# Mutating a nanobody against PDZ and LIM domain protein 2

The target is PDZ and LIM domain protein 2, with a C-terminal peptide from Nonstructural protein 1.

Target sequence: MALTVDVAGPAPWGFRITGGRDFHTPIMVTKVAERGKAKDADLRPGDIIVAINGESAEGMLHAEAQSKIRQSPSPLRLQLDRSTIESEV

Starting nanobody, numbered sequentially along the chain: QVQLQESGGGLVQPGGSLRLSCAASGSIDDDDLMGWYRQAPGKQREPVAISITEGVTYYAEPVKGRFTISRDNAQNKVYLQMNSLKPEDTAVYYCWLLNDETHKHSWGQGTQVTVSS

All structures and binding effects here are computed estimates that experiments would need to confirm.

## I52->S + V56->D

Both mutations sit in the nanobody's CDR2, where I52 rests against target T30 and V56 grazes target P45 and G46. I'd call this pair a heavy loser for predicted binding.

The mutant cannot be placed reliably on the target. Trading two hydrophobic side chains for polar ones may remove useful packing, but their effects cannot be separated. The starting design remains the baseline.

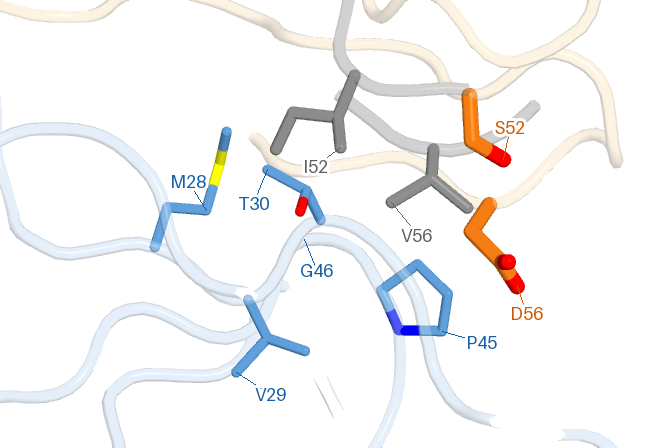
I52->S + V56->D near target M28, T30, P45 and G46, with old side chains gray, new ones orange and target residues blue. Only one of the repeated predictions is pictured each time, with dashes for its possible hydrogen bonds; the text counts only contacts that most of the models share.

## D31->E + Y58->R

D31 in CDR1 forms a salt bridge with target K31, while Y58 in CDR2 lies against target P26 and I48. The short version for this pair: worse predicted binding.

E31 keeps the bridge, but R58 only skims the target around I48 and R82. The pose shifts, with binder I52 gaining target M28 and binder L98 losing target F23. Removing the aromatic ring is a plausible cause, though it is not isolated.

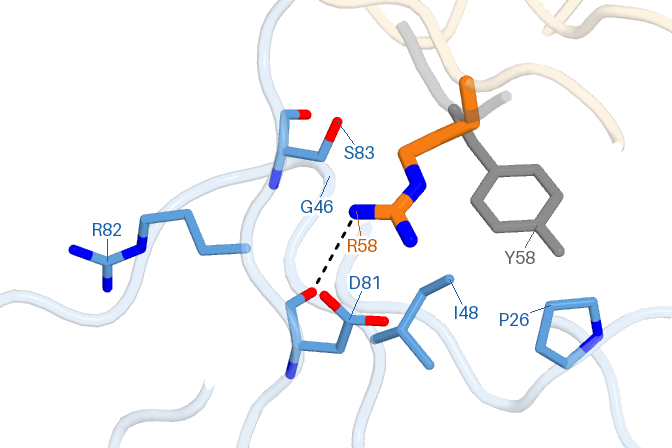
Y58->R near target P26, I48, D81 and R82.

## D30->G

D30 in CDR1 has no lasting contact with the target. As a variant of the baseline, D30->G is predicted to be about equally effective.

Glycine makes no lasting contact either, which probably explains the tolerance. The mutation is not kept.

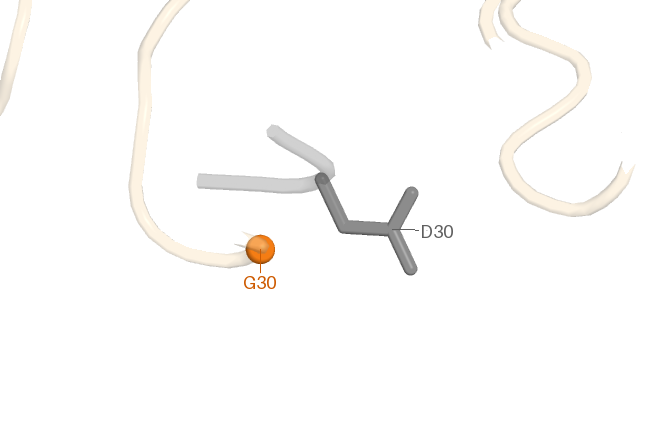
D30->G, with no target residue close enough to draw.

## L98->Y

L98 in CDR3 sits against target F23, a helix residue. My guess from the modelling is that L98->Y strengthens binding, and it joins the baseline.

Y98 keeps that contact, and a shift in pose brings binder W96 onto target F23 and binder I52 onto target M28. The larger, flat side chain seems to favor an aromatic cluster around the target's phenylalanine.

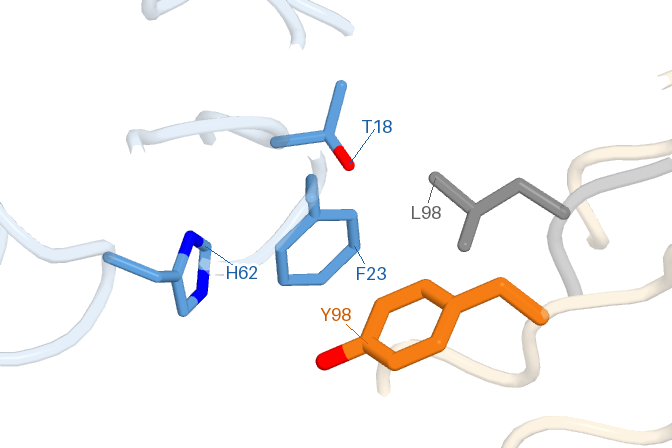
L98->Y near target T18, F23 and H62.

## L33->V

L33 in CDR1 leans on target T18, in a strand. On this prediction, L33->V would make binding little different, so the baseline keeps leucine.

The shorter valine only brushes target T18 and T30, while binder Y58 gains packing against target I48. One change may offset the other.

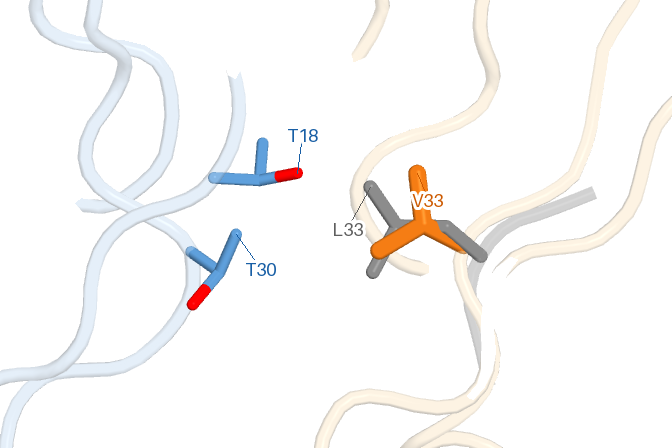
L33->V near target T18 and T30.

## L33->A + E101->D

Binder L33 contacts target T18, and E101 in CDR3 just reaches target R16. I'd call this combination a big loser for predicted binding.

A33 has no stable contact, while D101 still grazes target R16. Alanine is probably too small to fill leucine's space, although this mutant does not test that alone.

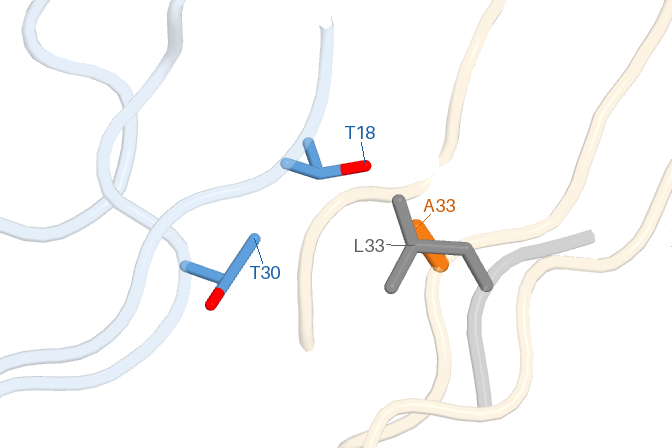
L33->A near target T18 and T30.

## E54->D + Y98->L

E54 in CDR2 has no regular partner, and binder Y98 lies against target F23. The short version for these two: much worse predicted binding.

D54 also lacks a partner. L98 still meets target F23, but binder W96 loses its hold there. This mirrors the earlier gain and suggests that tyrosine helps position a neighboring ring, though E54->D may share the blame.

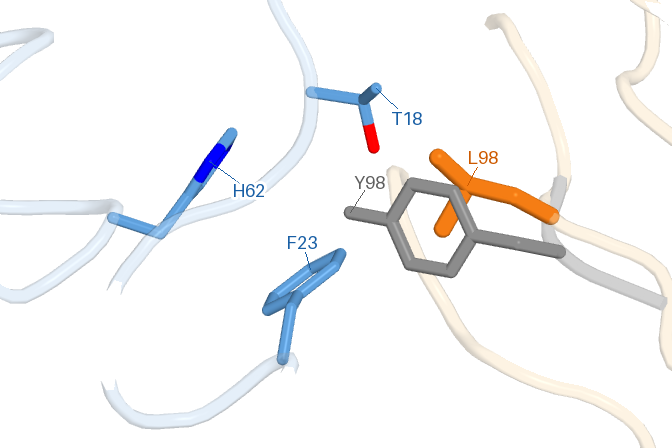
Y98->L near target T18, F23 and H62.

## I52->L + Y58->W

In the current baseline, binder I52 contacts target M28 and T30, and binder Y58 contacts target P26 and M28. This variant is predicted to be a stronger binder, and both mutations carry forward.

L52 retains target M28, while W58 spreads across target T25, P26 and M28. Tryptophan's broader ring plausibly covers this junction of loop and strand better, but the credit belongs to the pair.

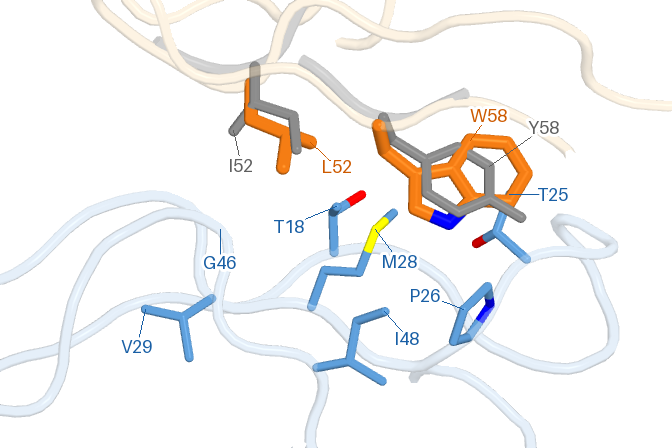
I52->L + Y58->W near target T25, P26, M28 and I48.

## L33->W + E101->Y

Binder L33 now rests on target T18 and T30, and binder E101 lightly touches target R16. My guess from the computed result is that this pair greatly weakens binding.

W33 meets target T18 and F23, Y101 finds no stable partner, and binder D31 loses its packing against target K31. Tryptophan may be too bulky here and displace CDR1, though removing the acidic E101 could also matter.

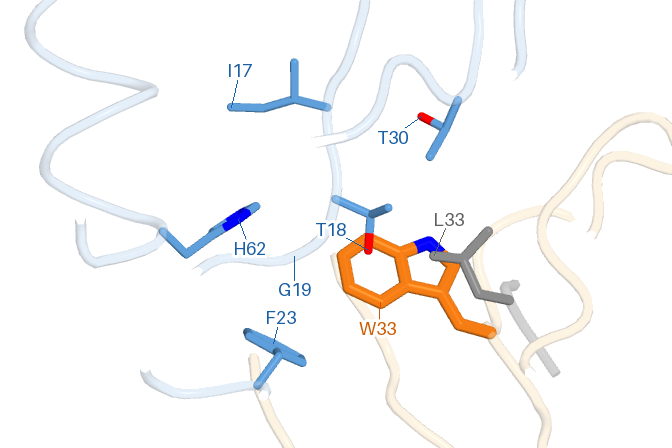
L33->W near target T18, F23, T30 and H62.

## H103->Y

H103 in CDR3 makes only glancing contact with target Q66. On this prediction, H103->Y would leave binding about the same, and it is not adopted.

Y103 touches that residue just as lightly. A larger ring presumably adds little when it has so little surface to cover.

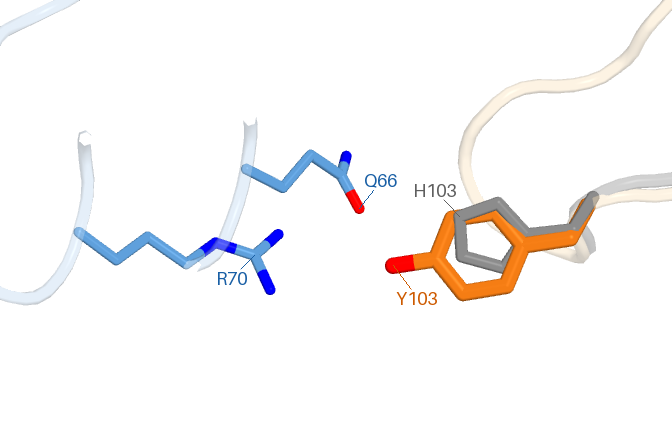
H103->Y near target Q66 and R70.

## T53->I

T53 in CDR2 sits against target P45, in a loop. I'd call T53->I a loser for predicted binding.

I53 merely grazes target T30, and neighboring binder L52 loses its packing with target M28. The larger, nonpolar side chain may disturb how CDR2 settles, so added hydrophobicity need not mean added contact.

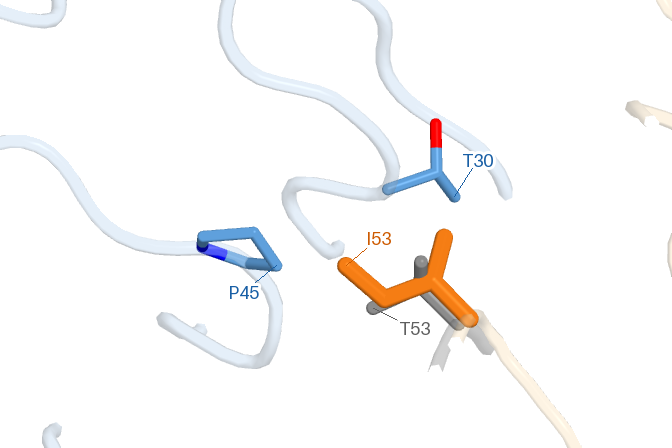
T53->I near target T30 and P45.

## L33->N

Binder L33 spans target T18 and T30. The short version for L33->N: binding is expected to be worse.

N33 packs against target T18 and hydrogen-bonds to it, but gives up target T30. Burying an amide costs interactions with water, and the new bond probably fails to repay both that cost and the lost packing.

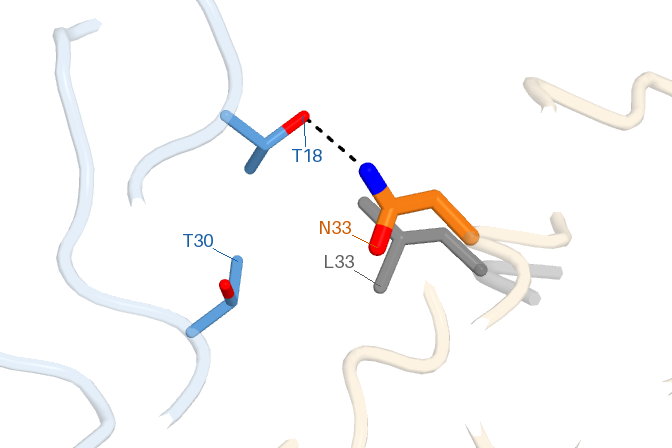
L33->N near target T18 and T30.

## D31->W + H105->M

Binder D31 forms salt bridges with target R16 and K31, while H105 in CDR3 lies against target F23. As a variant of the baseline, this mutant is predicted to be a far weaker binder.

W31 has no lasting contact, M105 keeps target F23, and binder E101 picks up a salt bridge to target R16. Losing all steady contact at position 31 may be costly, as may losing the ring at 105.

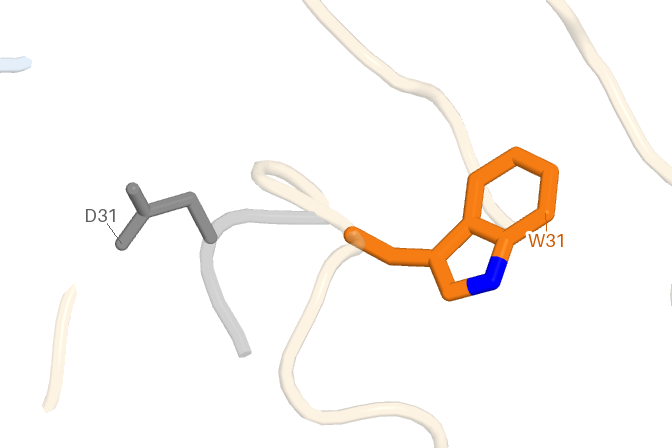
D31->W, with the old binder laid onto the new pose and no target residue close enough to draw.

## T53->S + H103->N

Binder T53 rests on target P45, and binder H103 skims target Q66. My guess from the modelling is that the pair strengthens binding, so both enter the baseline.

S53 lightly touches target T30 and P45, and N103 just reaches target H62. These faint contacts do not explain the gain, and neither mutation is tested alone.

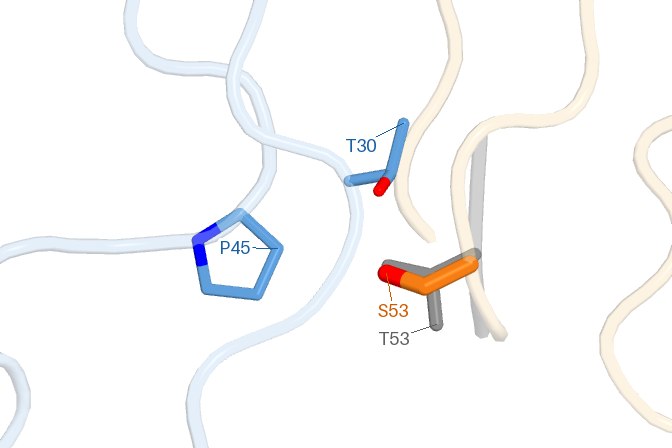
T53->S near target T30 and P45.

## D31->I + D100->Y

Binder D31 pairs with target R16 and K31, while D100 in CDR3 brushes target R16 and I17. On this prediction, the two mutations would make binding weaker.

I31 packs against target K31 without salt bridges. Y100 hydrogen-bonds to target T30 and the backbone of target I17. Removing two negative charges beside a positive patch may outweigh those new bonds.

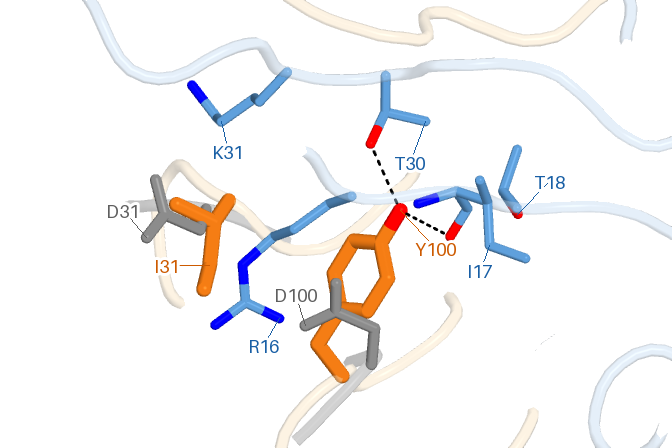
D31->I + D100->Y near target R16, I17, T30 and K31.

## D100->Y + H105->Q

Binder D100 lies at the edge of target R16 and I17, and binder H105 contacts target F23. I'd call this pair a loser for modelled binding.

Y100 makes the same hydrogen bonds as before and packs against target R16 and T30, while Q105 retains target F23. The richer contacts do not account for the loss. D100->Y is common to both weaker mutants, which makes it a suspect, though it is never isolated.

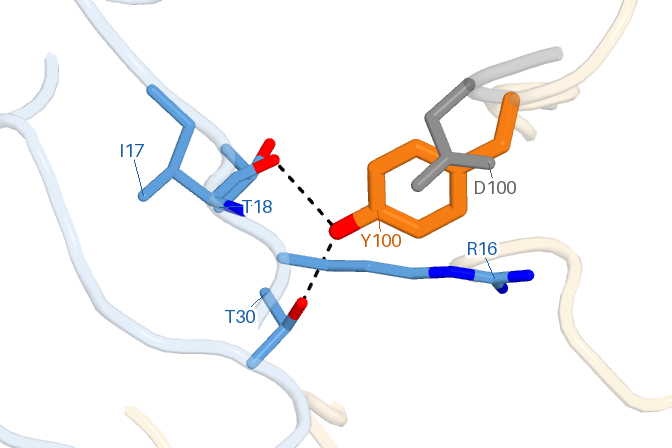
D100->Y near target R16, I17, T18 and T30.

## D29->S + D31->I

In CDR1, D29 has no stable partner, and D31 bridges target R16 and K31. The short version for this pair: no real change in predicted binding, and neither is kept.

S29 remains unengaged, and I31 rests against target K31. The salt bridges therefore look dispensable when packing survives, unless D29->S compensates. This adds to the suspicion around D100->Y.

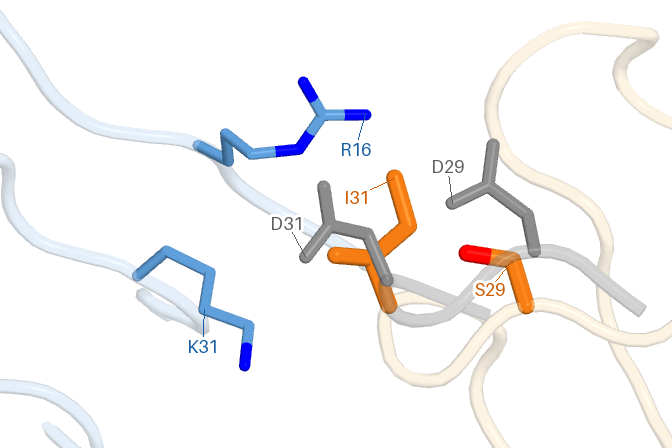
D29->S + D31->I near target R16 and K31.

## E101->D

Binder E101 only grazes target R16. As a variant of the baseline, E101->D is expected to bind about equally well, so glutamate stays.

D101 forms a salt bridge with target R16. Such pairs compete with water at a protein's surface, which may explain why this one brings no clear benefit.

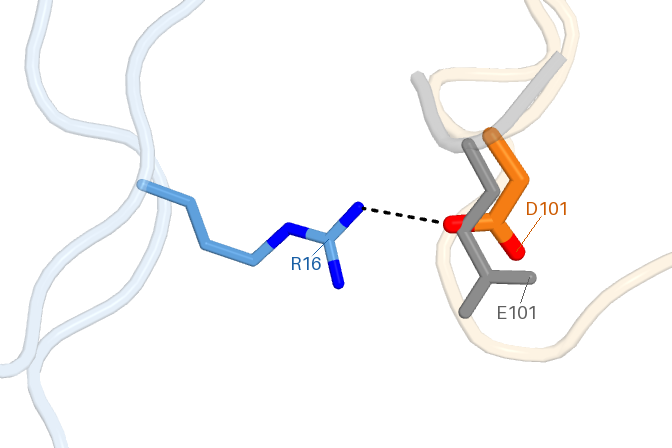
E101->D near target R16.

## T57->N + W58->N

In CDR2, T57 has no lasting contact, while W58 covers target T25, P26 and M28. My guess from the prediction is that this pair weakens binding severely.

No reliable pose emerges, so there are no new contacts to read. Losing the broad tryptophan surface is the likeliest cause, although T57->N may contribute.

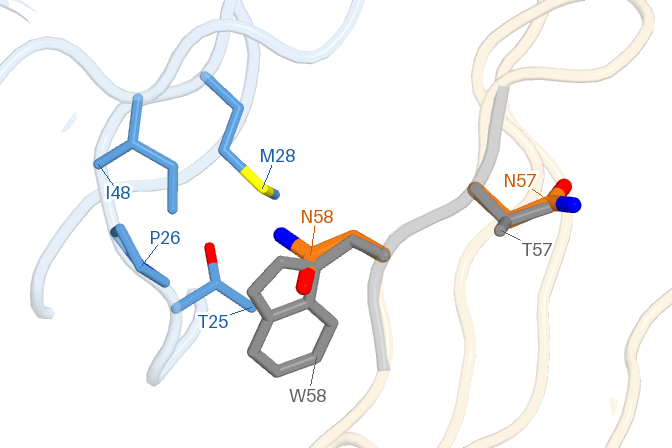
T57->N + W58->N laid onto the earlier design's pose, near target T25, P26, M28 and I48.

## The final design and what the target favors

The best design carries I52->L + T53->S + Y58->W + L98->Y + H103->N. It is predicted to bind far better than the start, with a confidently modelled interface.

Final sequence: QVQLQESGGGLVQPGGSLRLSCAASGSIDDDDLMGWYRQAPGKQREPVAISLSEGVTWYAEPVKGRFTISRDNAQNKVYLQMNSLKPEDTAVYYCWLYNDETNKHSWGQGTQVTVSS

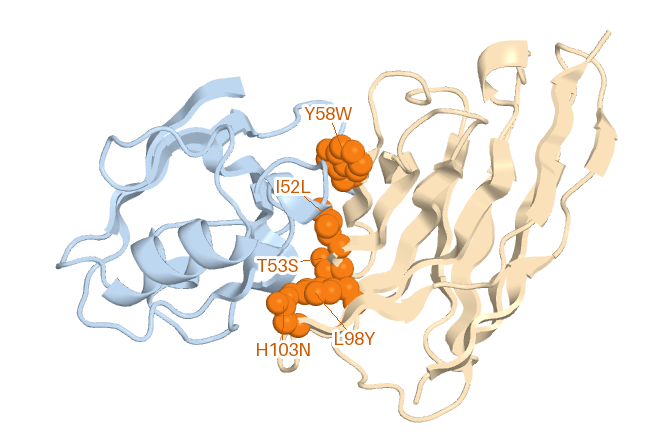
The final complex, with the target pale blue, the binder pale orange and side chains that differ from the start as orange spheres.

The predictions favor aromatic packing at two patches. Target F23 is met by binder W96, Y98 and H105, with Y98 also hydrogen-bonding to target H62 and framework Y37 to the backbone of target F23. Target T25, P26 and M28 suit a broad ring at binder position 58, partnered by leucine at 52. Around these, framework P47 rests on target H24 and T25, and binder V56 on target P45.

Binder position 33 does best with a medium aliphatic side chain, leucine or valine, facing target T18 and T30. Position 53 favors small, polar serine or threonine over isoleucine. Position 31 appears to need contact with target K31, from either aspartate or isoleucine.

The predictions disfavor leucine at binder position 98 and asparagine at 33. With less certainty, because the mutations come in pairs, they also argue against polar replacements at 52, 56 and 58, alanine or tryptophan at 33, tryptophan at 31 and tyrosine at 100. Overall, they favor well-fitted packing over an extra hydrogen bond or salt bridge.